# Side-chain edits in a minibinder against a YlxP-like protein

The target is a YlxP-like protein from Clostridiaceae.

Target sequence: MVIAFGVFHLKLHEAHSLKEKRSVTQSLIHRIRNKFNASCSEVGLNDVIGDIEIGVCVVNSSKVVAEKQAAQIGEFIYNHAQAELIEERVELIYV

Starting binder sequence: SIAETLRFVREGLLLFLEEFKEEGEEEEDEEEEKREIASFATFMFANKPNDPESALSKFRSII

Predicted starting complex, target first:
């Protein structure tokens, strides 16, 4: 069994309030959860208007599938987040 | 900072998995195991305590 987990840091250039930032953040989290059936949560910078830090976790019996899902989530964030992905890091654990 | 967060989550997951194995499951329900791991990972992300063992203890107290 393989666990893929990652943390993504995004810049949100157009938000002018924490309400706007949190709206973008929650929309992204919801879309990731639904599209990939992944655990996803805001993990830092929660009160910083211009920055989003989210964590994701996927679990699969196949290494290939877990890696593919992690890559697809990263690609999804890069292409479809309403914010700029500036840093990402993903790690694997083999059980 | 991302590196620190990942290190913390990794350590917490390894501790959680070690306790899971020590419980001596006779039959493995892979789907239940996946759900427990995902639930713990979500808890770790949301709470980010400075100590993985403290995080695990807190997680167990709410289940």
């Amino acid at each position: 069994m393989v666990i893929a987990f990652g943390v993504f840091h995004l810049k949100l250039h157009e938000a002018h309030s924490l309400k706007e930032k949190r709206s973008v953040t929650q929309s992204l989290i919801h879309r990731i959860r639904n599209k990939f059936n992944a655990s996803c949560s805001e993990v830092g910078l929660n009160d910083v208007i211009g920055d989003i830090e989210i964590g994701v976790c996927v679990v699969n019996s196949s290494k290939v599938v877990a890696e593919k899902q992690a890559a697809q989530i990263g690609e999804f964030i890069y292409n479809h987040a309403q914010a700029e992905l500036i840093e990402e890091r993903v790690e694997l654990i083999y059980v | 900072s991302i590196a620190e967060t990942l290190r913390f989550v990794r350590e917490g997951l390894l501790l959680f998995l070690e306790e899971f194995k020590e419980e001596g499951e006779e039959e493995e329900d892979e789907e239940e195991e996946k759900r427990e791991i995902a639930s713990f990972a979500t808890f770790m992300f949301a709470n980010k305590p400075n100590d993985p063992e403290s995080a695990l203890s807190k997680f167990r107290s709410i289940i």

Every structure and every verdict on binding here comes from computation, not measurement.

## 1. Phe45His

Phe45His is predicted to destabilize the complex, so the starting design remains the current lead. Phe45, on the binder's second helix, rests against target strand residues Gly55, Val56 and Cys57 and loop residue Val43. With histidine, no reliable bound structure emerges. A polar ring is probably a poor match for this largely nonpolar patch.

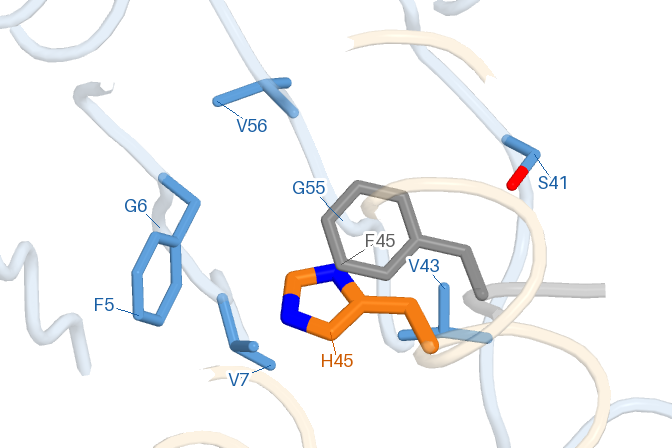
Phe45His, with the old side chain in gray, the new one in orange and target residues, including Val43, Gly55 and Val56, in blue. In every panel, a dashed line is a polar contact in that particular model; a bond that most other predictions lack is treated as absent in the text.

## 2. Arg10Asn and Lys34Glu

Together, Arg10Asn and Lys34Glu are computed to be unfavorable and are dropped. Arg10, on the binder's first helix, forms a salt bridge with target Glu91, hydrogen-bonds to the Leu92 backbone and touches Phe5 and Ile93. Lys34, on the second helix, meets target Val59 and Asn60. The variant cannot be placed with confidence. Short, neutral asparagine cannot keep the salt bridge, but the charge reversal at position 34 may also contribute.

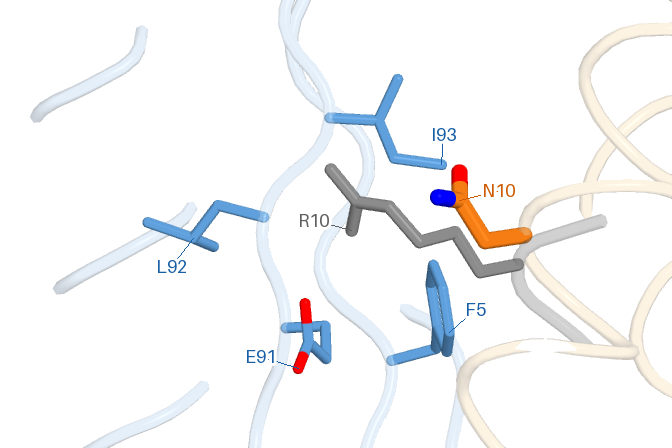
Arg10Asn beside target Phe5, Glu91, Leu92 and Ile93.

## 3. Ile2Phe and Lys34Ala

Ile2Phe with Lys34Ala leaves predicted stability about the same, and neither is kept. Near the start of the first helix, phenylalanine retains isoleucine's contacts with target Val7, His9, Glu87 and Arg89 and adds Phe8. Binder Ala34 keeps target Val59 but loses Asn60. Either both sites are tolerant in this design or the effects cancel.

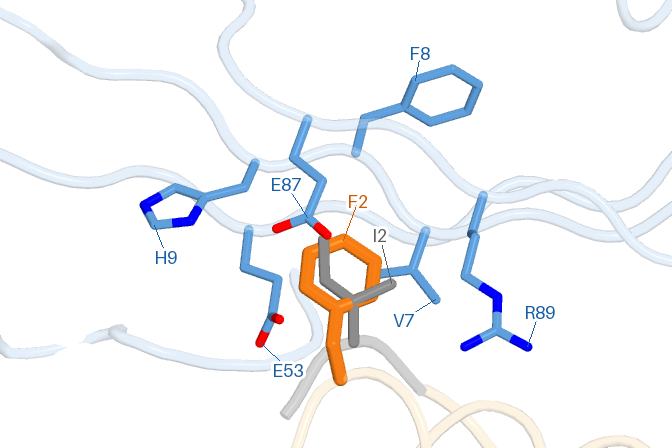
Ile2Phe among target Val7, Phe8, His9, Glu87 and Arg89.

## 4. Ala3Glu

For Ala3Glu the predicted effect is neutral, and the current lead stands. This first-helix alanine only grazes target Arg89, whereas glutamate forms a salt bridge with it. Meanwhile, binder Arg10 loses its hydrogen bond to target Leu92, which may offset the new charge pair.

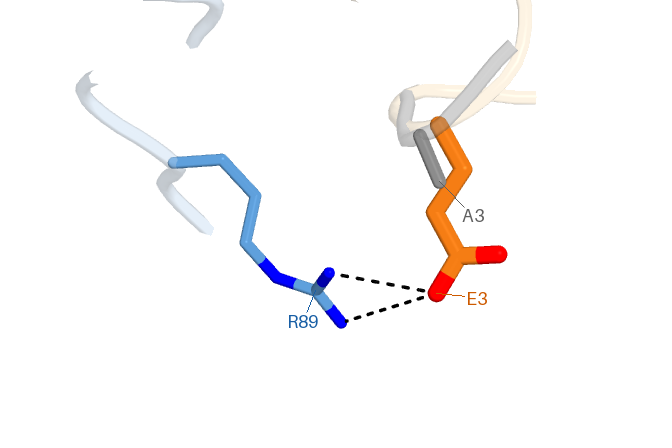
Ala3Glu next to target Arg89.

## 5. Lys34Tyr and Ala41Gln

The pair Lys34Tyr and Ala41Gln is predicted to destabilize the complex and is discarded. In the current lead, Lys34 touches target Val59 and Asn60, and Ala41, two turns along the second helix, sits against target Cys57. No dependable binding arrangement is found for the variant. Burying a polar amide or accommodating tyrosine's ring could each be costly.

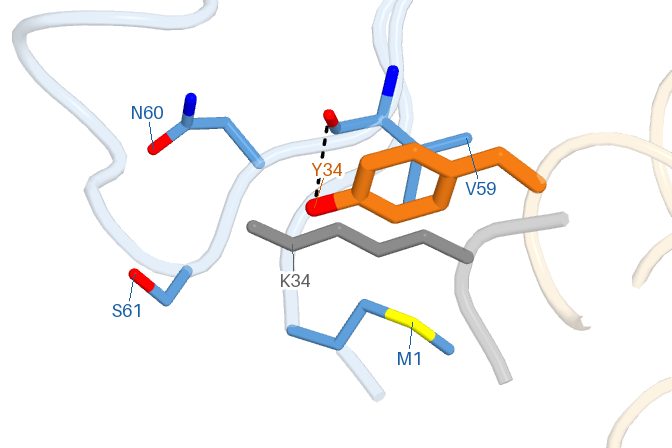
Lys34Tyr near target Met1, Val59, Asn60 and Ser61.

## 6. Lys21Trp and Phe45His

Combining Lys21Trp with Phe45His has a negative predicted effect, and both are set aside. Lys21, late in the binder's first helix, only brushes target Val95, while Phe45 covers the patch around target Val43. The bound structure is again uncertain. Histidine alone already gives this result, and tryptophan fails to rescue it.

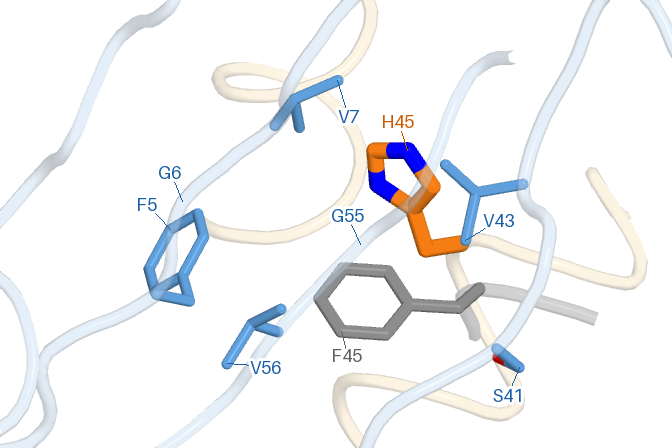
Phe45His with target Phe5, Val7, Val43, Gly55 and Val56.

## 7. Glu33Ile

Glu33Ile makes no appreciable difference to computed stability and is not adopted. Both side chains reach from the second helix to target Met1. Since charged and hydrophobic residues serve about equally, this contact probably contributes little.

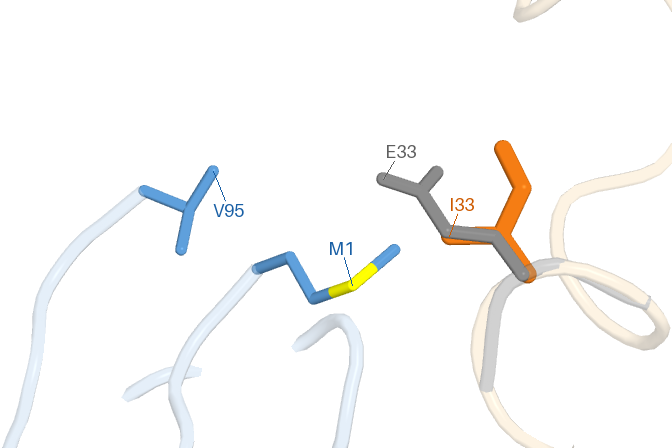
Glu33Ile alongside target Met1 and Val95.

## 8. Ala41Phe

Ala41Phe is computed to be neutral, so alanine stays. The ring keeps target Cys57 and adds Ser39, Gly55 and Val56. Elsewhere, binder Thr5 gains a hydrogen bond to target Glu53, but binder Arg10 loses target Leu92 and Ile93. The site apparently has room for nonpolar bulk, with gains and losses roughly balancing.

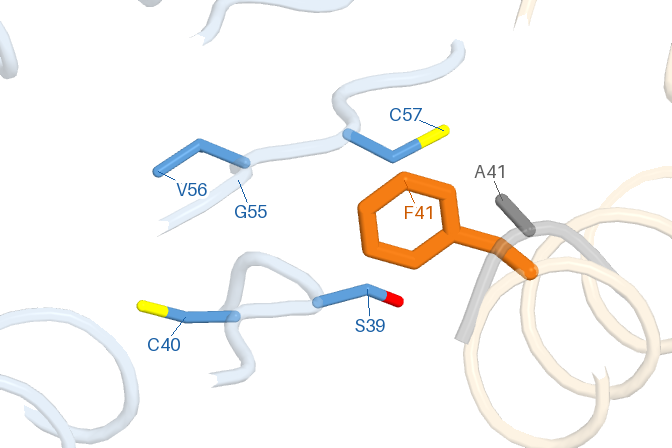
Ala41Phe facing target Ser39, Gly55, Val56 and Cys57.

## 9. Phe20Ile

Phe20Ile is predicted to stabilize the complex, and this variant becomes the current lead. Neither side chain at this first-helix position makes lasting contact with the target, so any effect is presumably indirect, perhaps through the packing of the binder's helices. Binder Lys34 gains a hydrogen bond to target Ser61 and binder Phe45 reaches target Val7, while binder Glu33 leaves target Met1.

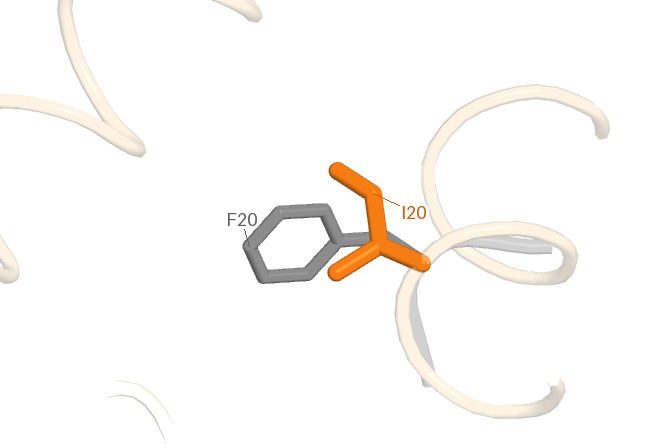
Phe20Ile, with no target residue near enough to draw.

## 10. Lys34Ala and Lys48Ala

For Lys34Ala with Lys48Ala, the predicted effect is strongly negative, and both lysines stay. Binder Ala34 still touches target Val59 but cannot hydrogen-bond to Ser61. In the loop after the second helix, Ala48 nearly loses contact with target Val43. Lys34Ala appears tolerated in variant 3, whose parent lacks the Ser61 bond, so the penalty may reflect that bond, the loss of Lys48, or both.

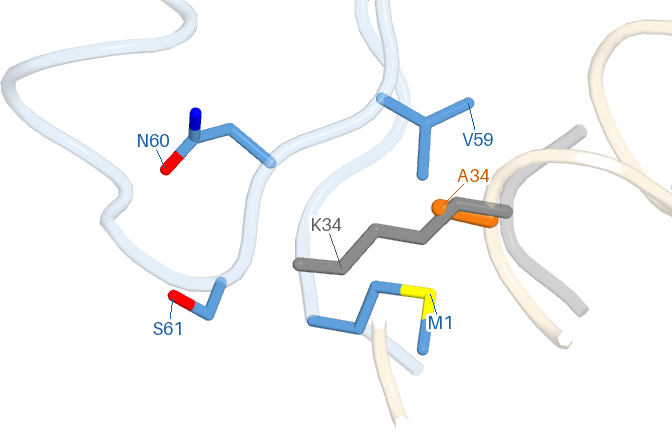
Lys34Ala beside target Val59, Asn60 and Ser61.

## 11. Leu14Met and Lys34Thr

Leu14Met and Lys34Thr are jointly computed to be highly unfavorable and are rejected. On the first helix, methionine preserves leucine's contact with target Ile93. Threonine keeps target Val59 but loses the bond to Ser61, probably because it is too short. This repeated loss suggests that lysine's reach matters, although neither edit is tested alone.

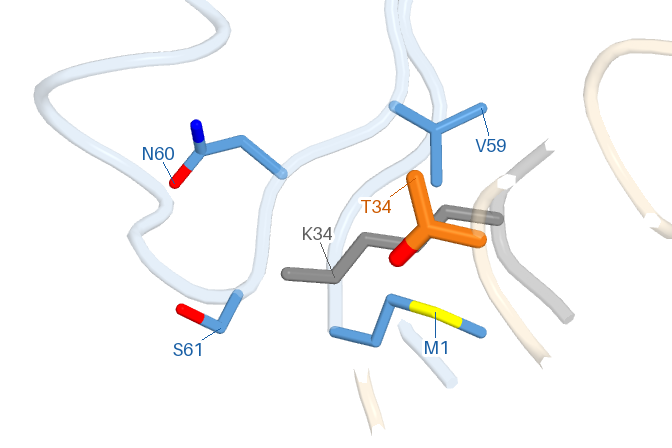
Lys34Thr near target Val59, Asn60 and Ser61.

## 12. Ile2Val

Ile2Val is predicted to destabilize the complex, leaving the current lead unchanged. Valine keeps target Val7, Glu87 and Arg89 and even adds His9 and Glu88. However, binder Arg10 loses target Leu92 and Ile93, and binder Ile37 loses target Met1. The binder may be settling differently, gaining contacts at its tip at the expense of more useful ones.

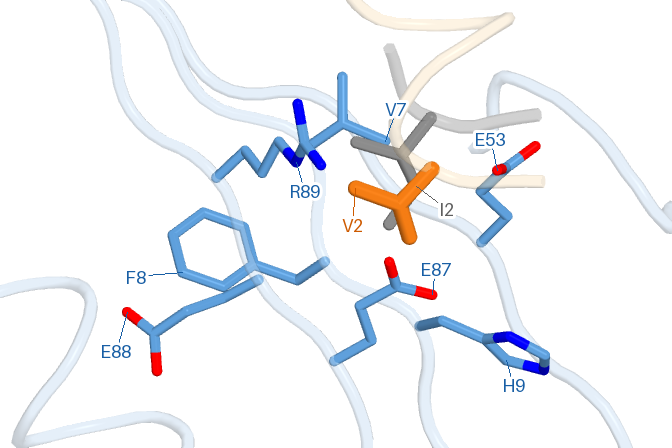
Ile2Val among target Val7, His9, Glu87, Glu88 and Arg89.

## 13. Leu6Phe and Phe45Leu

Leu6Phe with Phe45Leu is computed to be strongly favorable, and both join Phe20Ile in the current lead. On the first helix, Phe6 retains leucine's contacts with target Phe5, Gly6, Val7, Arg89 and Glu91 and adds Val90. Binder Leu45 keeps target Val7 and Val43, trading Gly55 and Val56 for Phe5. Binder Thr42 and the backbone of binder Ala38 gain hydrogen bonds to target Ser39.

A flat ring may fit well over target Gly6, which has no side chain, while leucine stays nonpolar and may let the second helix settle closer. The gain belongs to the pair, since neither edit is isolated.

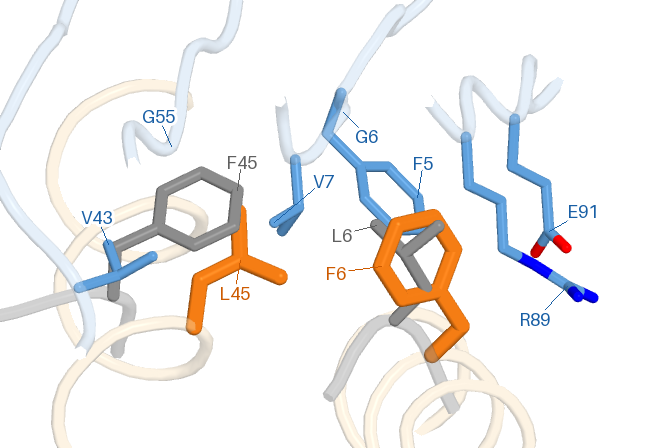
Leu6Phe and Phe45Leu with target Phe5, Gly6, Val7, Val43, Arg89 and Glu91.

## 14. Val9Ile and Lys21Arg

Val9Ile plus Lys21Arg is predicted to destabilize the complex greatly, and neither is retained. On the first helix, Ile9 meets target Phe5 as valine does, and Arg21 gains only a faint contact with target Met1. Binder Ile2 loses target Val7, and binder Lys34 loses target Ser61. An extra carbon at position 9 might disturb a close fit, a cost that a new salt bridge from binder Lys48 to target Glu53 would not repay.

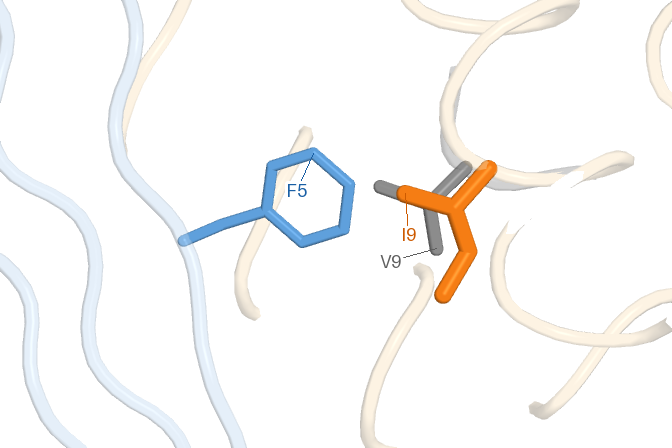
Val9Ile against target Phe5.

## 15. Ile2Val and Lys21Arg

With Ile2Val and Lys21Arg, predicted stability is essentially unchanged, and the current lead holds. Valine loses target Val7 and only skims Arg89, while neither residue at binder position 21 engages the target consistently. Compared with variant 12, this suggests that the cost of shortening Ile2 depends on the rest of the binder.

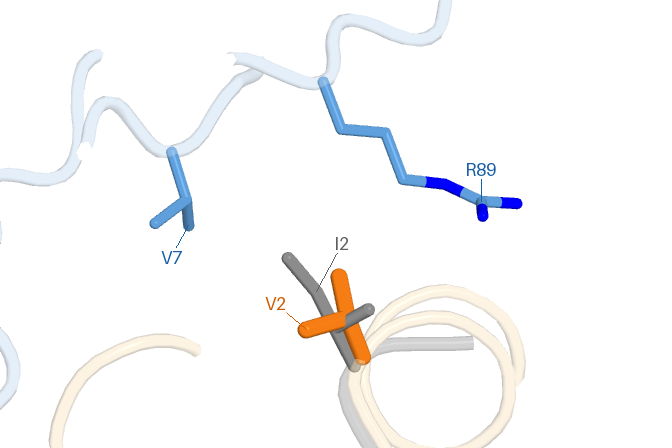
Ile2Val next to target Val7 and Arg89.

## 16. Ala38Trp and Thr42Leu

Ala38Trp and Thr42Leu together have a large negative predicted effect and are dropped. On the second helix, Trp38 keeps the backbone hydrogen bond to target Ser39 but lies against Val59 instead of Cys57. Leu42 lacks threonine's hydroxyl and loses both the bond to target Ser39 and the contact with Val56. Binder Arg10 also loses its bond to target Leu92. The added bulk plausibly displaces a helix that needs to lie close.

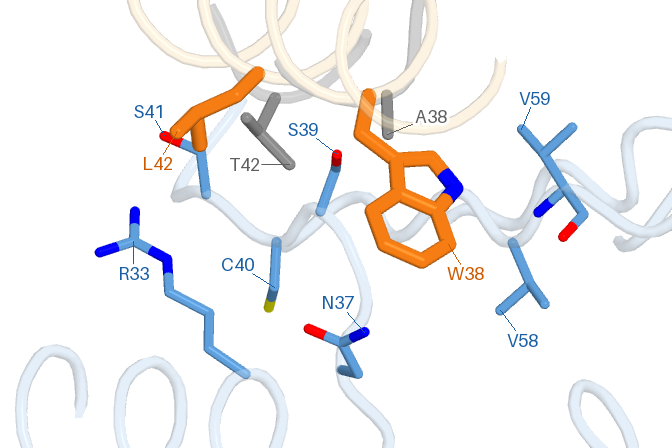
Thr42Leu and Ala38Trp near target Arg33, Ser39, Cys40, Ser41 and Val59, with the old binder superimposed on the new pose.

## 17. Thr5Ile and Lys21Arg

Thr5Ile with Lys21Arg is computed to be neutral, and neither is carried forward. Neither first-helix position holds a persistent target contact before or after. Because Lys21Arg appears in two neutral variants, Val9Ile is the likelier cause of the penalty in variant 14, though this remains an inference.

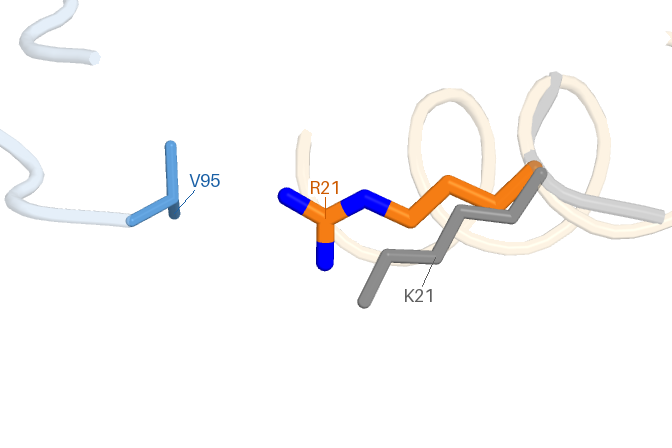
Lys21Arg near target Val95.

## What the predictions favor

The best design is variant 13, which carries Leu6Phe, Phe20Ile and Phe45Leu and is predicted to form a far more stable complex than the starting binder.

Final binder sequence: SIAETFRFVREGLLLFLEEIKEEGEEEEDEEEEKREIASFATFMLANKPNDPESALSKFRSII

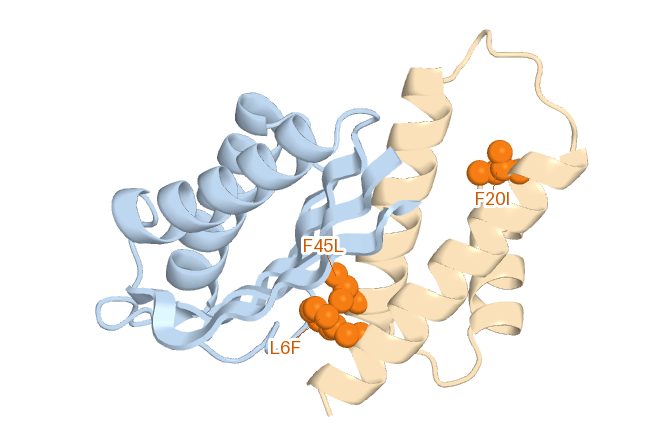
The final complex, with the target in pale blue, the binder in pale orange and the side chains changed by Leu6Phe, Phe20Ile and Phe45Leu as orange spheres.

The predictions favor two helices that cover the target's strands with nonpolar side chains. Binder Phe6, Val9, Leu13 and Leu45 surround target Phe5, with an aromatic ring at position 6 and leucine at 45 preferred to the reverse. Binder Leu17 and Ile37 extend this surface toward target Met1, Ile3, Val59 and Val95, while isoleucine at binder position 20 appears to help indirectly.

Around this core, the favored polar residues are binder Arg10, reaching target Glu91 and the Leu92 backbone; binder Lys34, reaching target Ser61; and binder Lys48, reaching the backbone of target Val43. Target Ser39 appears best served by the binder's small Ala38 and hydroxyl-bearing Thr42. Most of these preferences are inferred from paired edits.

The predictions argue against histidine at binder position 45, bulky replacements at 38 and 42 together, shortening the long basic side chains where they form hydrogen bonds, and probably enlarging Val9. Extra contacts at positions 2, 3 and 41 bring no computed gain, and in each case existing contacts are lost elsewhere.